# Designing a minibinder against Dps

Our target is Dps, the DNA starvation/stationary phase protection protein, from Planctomycetota.

The target sequence: MSWKRDILKTAARDKVVKALQPVLCDMLDLSMQLKQAHWCVKGMGFLTLHEQLDDIVATTRNASDEIAERIVVLGVAPQGHCQTVAADTRLDQYADKFVDVEKTYTLVADRLDKTITGIRSAIEVVGAPDPITEDLLIGVSADLEKHLWMVQAHEGEAR

The starting binder, 74 residues long: SDWEEEWRESQRERVERRIKIQARIIAKNAAEGGDPDDQRRMESIHRAAVAAYEADDLDRAEALFKELYRLIVS

Co-folded model of the target and the binder:
Amino acid sequence: MSWKRDILKTAARDKVVKALQPVLCDMLDLSMQLKQAHWCVKGMGFLTLHEQLDDIVATTRNASDEIAERIVVLGVAPQGHCQTVAADTRLDQYADKFVDVEKTYTLVADRLDKTITGIRSAIEVVGAPDPITEDLLIGVSADLEKHLWMVQAHEGEAR
Amino acid sequence: SDWEEEWRESQRERVERRIKIQARIIAKNAAEGGDPDDQRRMESIHRAAVAAYEADDLDRAEALFKELYRLIVS
């Protein structure tokens, strides 16, 4: 389906949306996994990470909304159903038990890295057909990369 | 710290790339007959972002990019 007045030609729109939809699924899954980590982190120093995870959730949720809204503007209904996210996410499933601080940093860093890799791949696909989407995704990547560097800075210190 | 320096260098590269991308978007908007008031606002924000970059205030440049993106898509 497309709007009566399309922003992009159909071929360009389809290429951009095909790149964006998997990123949306990763982002929605990431926000849920970060909340799971937030609930389940335990041990010495957990409070700092507990609060940091909510900051990352906020960043991730805002970014997922921007990506979904871009898909809408391009004339396509974004697919954010939990069933679709579960089927299509590229992230590994998060731990289902309490996790100590050190391991939580590692699991979170791995998932941020996977998500960022997917975003960076999408950037290279969308740049030619849609520089506006390229600009959006670079900004999203910048925000998540900042969180990843901060998480990695603590990864070895949590022991 | 080494990780902070690596982050800042990566941030600088993203800022440089975004300056160029947003410059192209703004130029295309003018060429396609975009609203003159919106065009002036976009150009003003972009100049401020370039100035922040030249002053090595990368965090401010990124905040200005977010402001400019919102105007571009509004």

The site is a helical surface of the target. It offers hydrophobic side chains at P131, I132, L136, I138, A142 and W149, acids at E124, E134, D135, D143 and E145, and bases at R120 and K146. The binder meets it with helices 1 and 3. As we go, any residue numbered above 100 is the target's, and lower numbers are the binder's unless I say otherwise.

Every structure here is computed, and every verdict on binding comes from a predicted interface score, with nothing measured. Each design is made from the best design so far and compared with it.

## R14K/R17E

We begin with R14K/R17E, which ranks far lower. On helix 1, K14 keeps the arginine's salt bridge to E145. R17, however, had paired with E124 and E134, and glutamate gives up those bridges and sets a negative charge beside E134. That reversal is the likelier cause, though the mutations come together. We keep the starting binder.

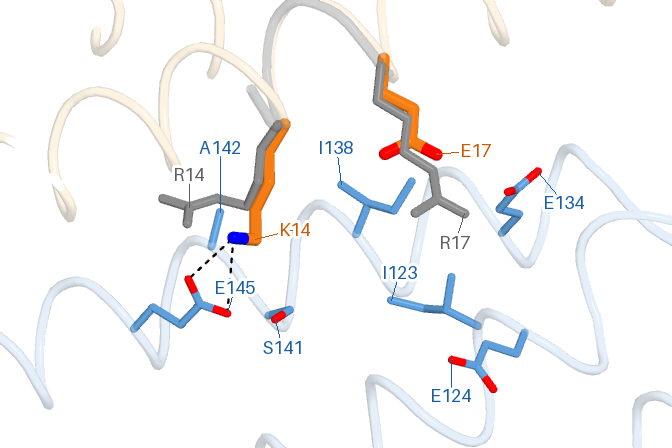
R14K/R17E near target E124, E134 and E145, with old side chains in gray, new ones in orange and target residues in blue. These views use one predicted model apiece and draw its polar contacts as dashes; only those that persist from model to model count as bonds in the text.

## W3P/R14L

W3P/R14L is expected to be a stronger binder. R14 had bridged to E145 but sat close to the like-charged R120. Leucine lies against R120, I138 and A142, while E13 now pairs with R120 and S10 hydrogen-bonds to E145. Proline gives up most of the tryptophan's contact with W149 and A153. Trading charge for hydrophobic contact at 14 plausibly helps, but neither mutation is isolated. Both go forward.

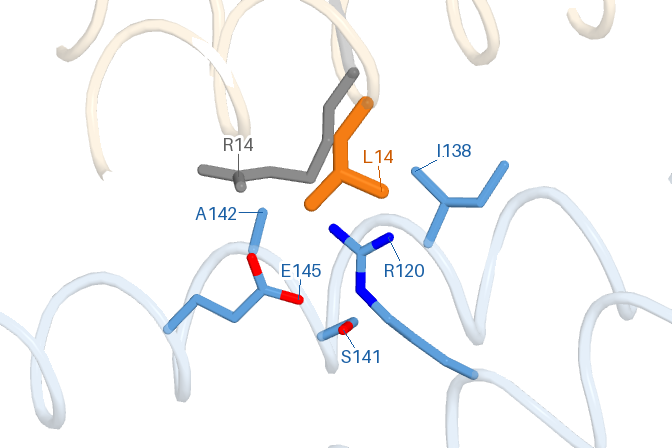
R14L with target R120, I138, A142 and E145.

## E4D/I25V

The calculation disfavors E4D/I25V. Both shorten a side chain on helix 1. D4 stays against W149 and adds a hydrogen bond, whereas V25 keeps I132 but no longer reaches P131. The E13 bridge to R120 also disappears. Thinner coverage of the hydrophobic patch may be the cost, and we take neither mutation.

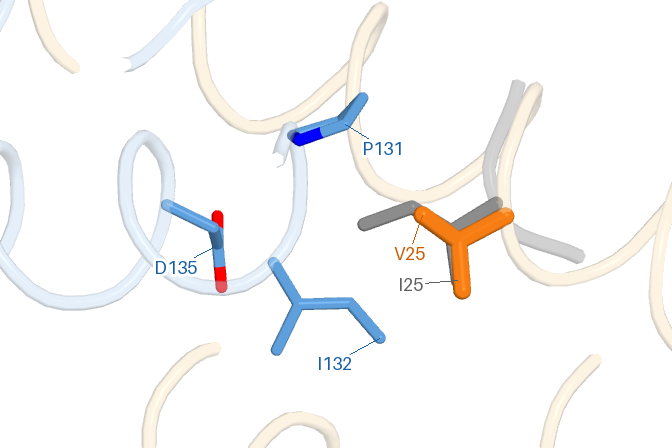
I25V beside target P131, I132 and D135.

## D59E

D59E, on helix 3, ranks about the same. Either acid forms a salt bridge with K146, so this pairing seems to tolerate an extra methylene. D59 stays.

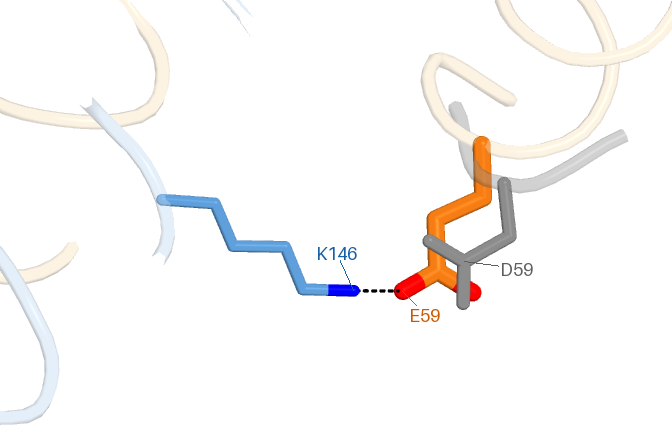
D59E and target K146.

## P3I

With P3I, the score is essentially unchanged. Near the start of helix 1, proline only grazes W149, while isoleucine rests against both W149 and Q152. Extra contact at this end apparently adds little, so we keep P3.

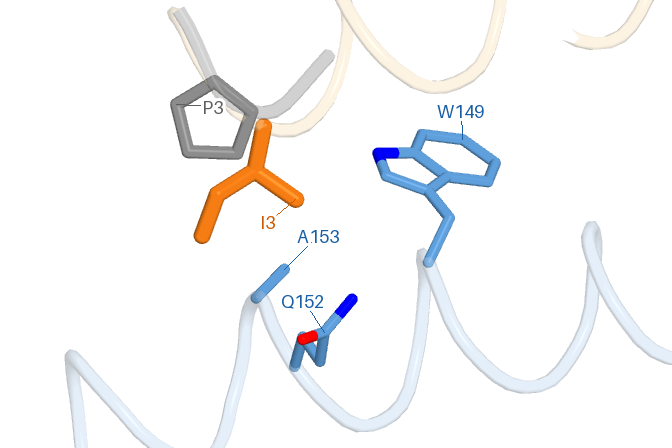
P3I near target W149, Q152 and A153.

## Q22K

Q22K brings a large predicted loss. Q22, on helix 1, lies against D135 and hydrogen-bonds to it. Lysine makes a salt bridge there, which sounds attractive, but R18 loses its close fit against the same aspartate. Perhaps D135, already paired with R18, is better served by a neutral partner than by another cation. Q22 stays.

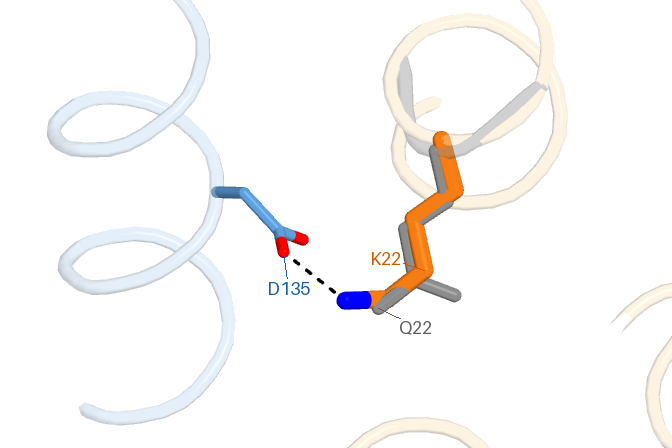
Q22K next to target D135.

## E13L/Y69V

E13L/Y69V is far inferior by the score. Leucine at 13 drops the salt bridge to R120 and finds no lasting replacement. On helix 3, Y69 had covered L136, whereas the small valine only brushes D135. Contacts made by L14, R18 and D59 go too. Uncovering L136 could well be costly, but we cannot divide the blame, and both mutations are dropped.

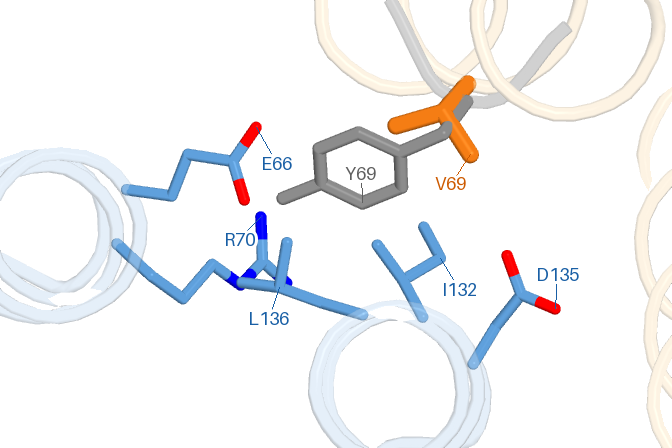
Y69V with the target's E66, R70, I132, D135 and L136.

## E62M

E62M is favored by the calculation. On helix 3, E62 had put a negative charge close to D143. Methionine removes that and settles against A142, so relief of repulsion and new hydrophobic contact probably both contribute. The predicted gain comes even though E13 and L14 lose contact with R120, and R18 fits less closely against D135. M62 joins the best design so far.

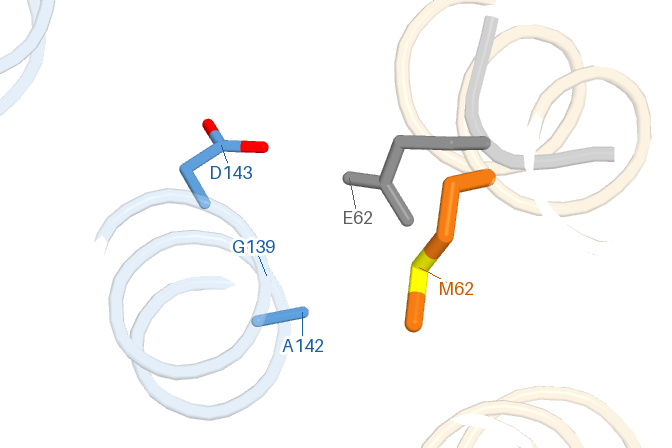
E62M beside target G139, A142 and D143.

## I21H/K66H

I21H/K66H is expected to be a weaker binder. I21, on helix 1, had spanned P131, E134 and D135, but histidine touches only E134, with a hydrogen bond. On helix 3, H66 contacts G139 and D143, replacing the lysine's salt bridge to D143 with a hydrogen bond. These polar contacts seem a poor trade for broad coverage and a charge pair. Neither is kept.

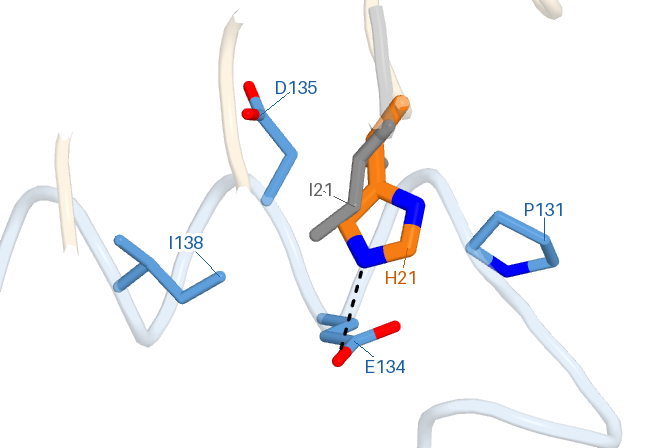
I21H with target P131, E134, D135 and I138.

## R18E/K66T

R18E/K66T ranks much lower. The calculation cannot place this binder reliably, so we can reason only from the old contacts. R18 had bridged to D135 and leaned on I138, and K66 had bridged to D143. Removing both cations and adding an acid plausibly spoils the match to this acidic surface. We retain R18 and K66.

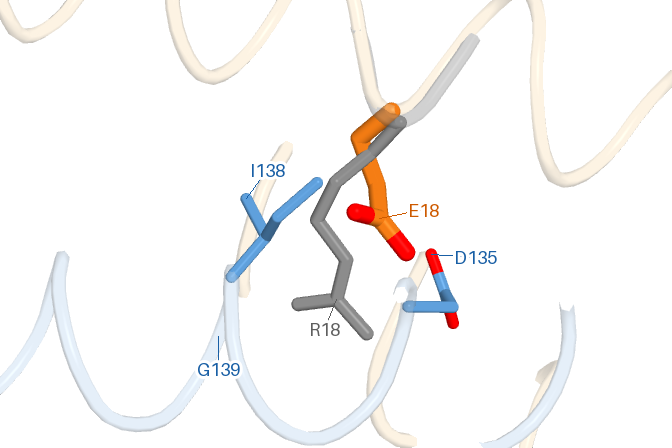
R18E, laid onto the earlier design's pose, near target D135, I138 and G139.

## F65Q

F65Q makes no appreciable difference to the score. Neither side chain at this helix 3 position keeps in contact with the target. R18 picks up a hydrogen bond to the D135 backbone, with no evident benefit, and F65 stays.

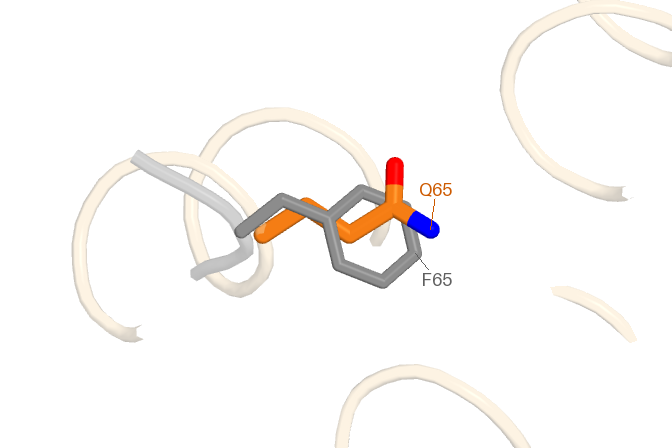
F65Q, with no target residue close enough to be drawn.

## S10N/I21V

S10N/I21V gives a predicted gain. S10 had hydrogen-bonded to R120 and E145, which asparagine only skims, and valine preserves the isoleucine's contacts with P131, E134 and D135. Those changes hardly explain the result. Nearby, though, L14 regains R120, and R18 fits against D135 and hydrogen-bonds to its backbone, so helix 1 may be seated a little differently. We carry both mutations forward.

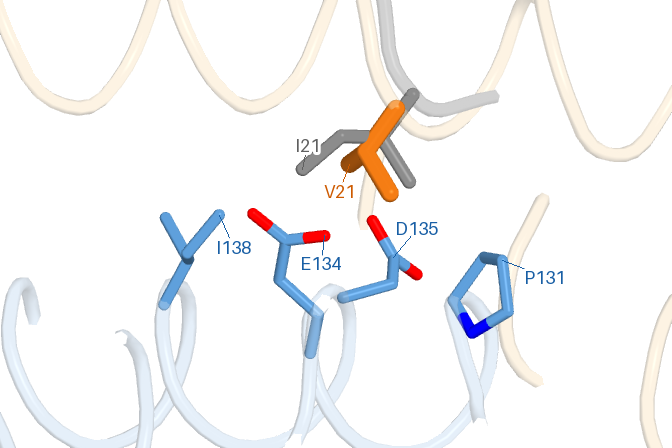
I21V among target P131, E134, D135 and I138.

## K28R

K28R ranks level with the best design so far. The lysine, on helix 1, has no lasting target contact. Arginine comes near the target's R5, a like charge, without an apparent penalty. We keep K28.

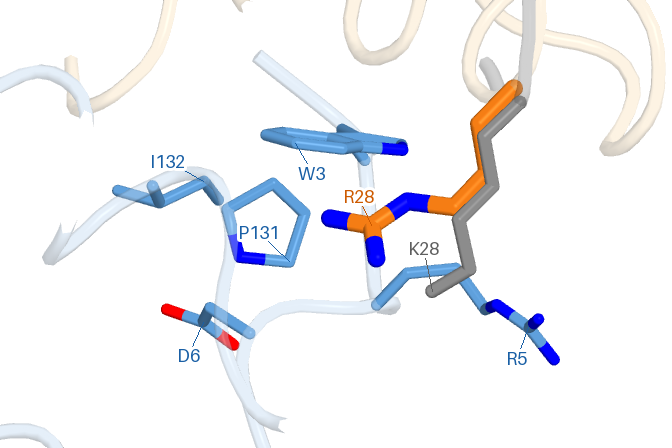
K28R near the target's W3, R5, D6, P131 and I132.

## R17S/D59W

R17S/D59W is inferior by the score. Serine cannot reach E124 or E134 and scarcely meets I138. Tryptophan lies against K146 but cannot replace the aspartate's salt bridge. Either loss could matter, although this is another design that removes R17 and falls in rank. Both mutations are set aside.

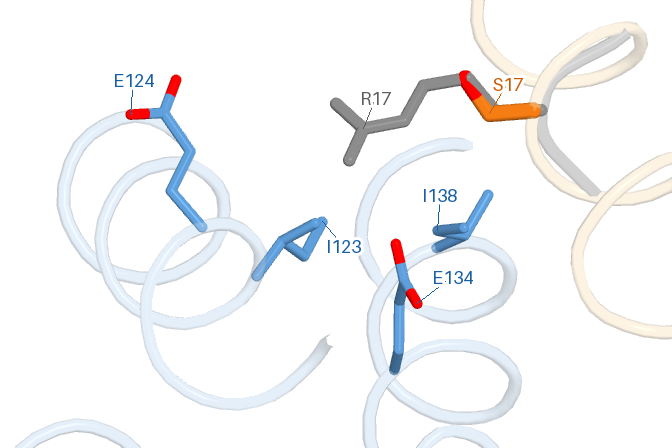
R17S with target I123, E124, E134 and I138.

## E13D/K28V

The calculation is indifferent to E13D/K28V. D13 forms a salt bridge with R120, which E13 by now hardly reaches, and V28 stays clear of the target. Meanwhile, R17 moves near R120, and both R17 and R24 lose their bridges to E134. Gains and losses may cancel, and we adopt neither mutation.

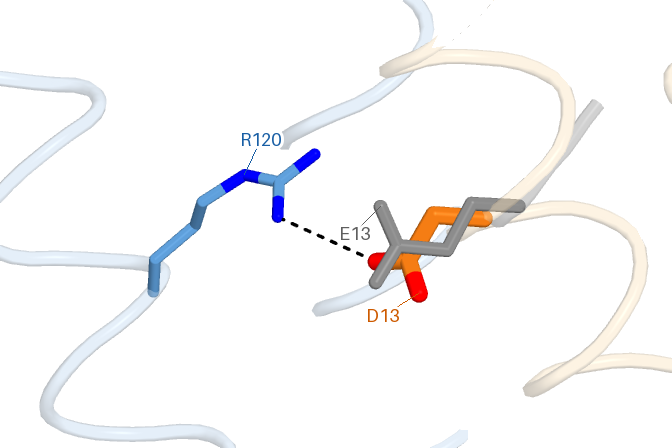
E13D and target R120.

## V21K

V21K is expected to be a much weaker binder. Lysine forms a salt bridge with E134 but abandons the valine's contacts with P131 and D135. R24 loses its own bridge to E134, and R18 loosens against D135. As with histidine, a polar side chain here engages only E134, which suggests that this position needs compact hydrophobic coverage. V21 stays.

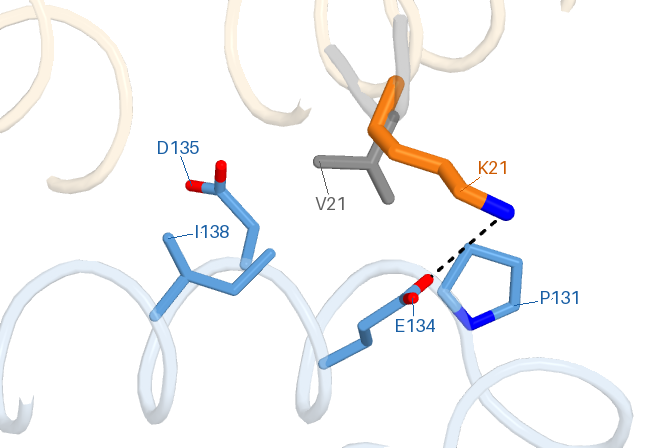
V21K among target P131, E134, D135 and I138.

## R24D

R24D ranks about the same. This charge reversal on helix 1 removes the bridge to E134, and aspartate makes no lasting target contact. The bridge therefore looks dispensable, and its loss is unlikely to explain the result for V21K. We stay with R24.

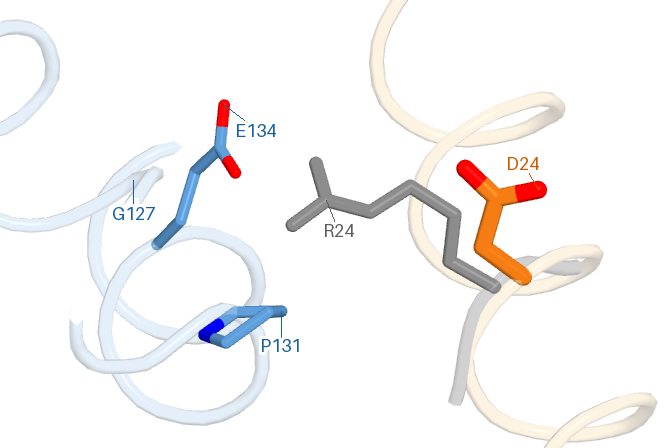
R24D near target G127, P131 and E134.

## E4S/D38F

E4S/D38F brings neither a predicted gain nor a loss. Serine keeps the glutamate's contact with W149 and adds a hydrogen bond, while position 38, on helix 2, is away from the target with either residue. Both positions seem tolerant, and we leave them as they were.

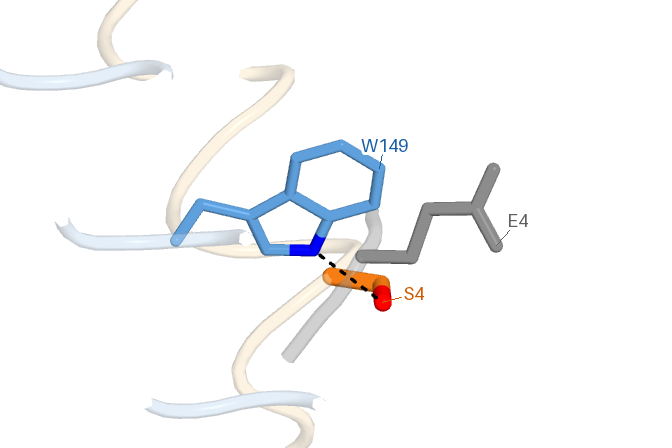
E4S beside target W149.

## Q11Y/V21I

Q11Y/V21I is comparable by the score. On helix 1, tyrosine still touches A142 but loses the glutamine's hydrogen bond to its backbone. Isoleucine covers the same residues as valine, while the L14 and R18 contacts gained with S10N/I21V disappear. Since the rank holds anyway, we should be wary of crediting that earlier gain to those contacts or to valine alone. Neither mutation is kept.

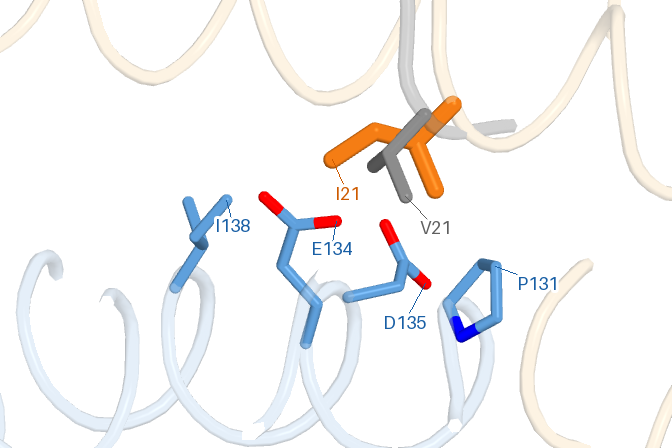
V21I with target P131, E134, D135 and I138.

## W3P/S10N/R14L/I21V/E62M

The best design overall carries W3P/S10N/R14L/I21V/E62M. It ranks far higher than the starting binder, and its interface is predicted with confidence.

Here is its sequence: SDPEEEWRENQRELVERRIKVQARIIAKNAAEGGDPDDQRRMESIHRAAVAAYEADDLDRAMALFKELYRLIVS

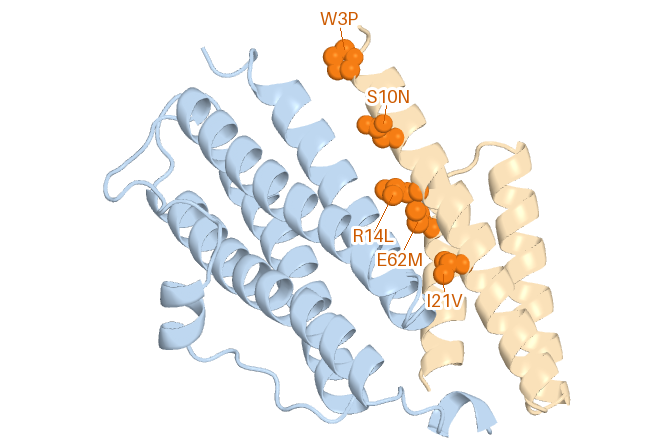
The final complex, with the target in pale blue, the binder in pale orange and the side chains that differ from the start as orange spheres.

So what does this target want? The predictions favor hydrophobic side chains over its nonpolar patches. That means leucine at 14 against I138 and A142, valine or isoleucine at 21 against P131, isoleucine at 25 across P131 and I132, and methionine at 62 against A142. Y69 covers L136 and I72 meets I132. Of these, the benefit of M62 is the clearest, because it comes from a single mutation.

Around those patches, the predictions favor keeping R17 toward E124 and E134, R18 and a neutral Q22 at D135, K66 at D143, and an acid at 59 facing K146. Much of that evidence comes from paired mutations, so the individual contributions remain uncertain. Positions 3, 4, 24, 28, 38 and 65 appear more forgiving.

The calculation argues against lysine at 21 or 22 and an acid at 62 and, less directly, against acids at 17 or 18 and smaller side chains at 25 or 69. A new salt bridge is not enough to recommend a mutation: on this surface, the predictions favor keeping the hydrophobic coverage and the existing partners of D135 intact.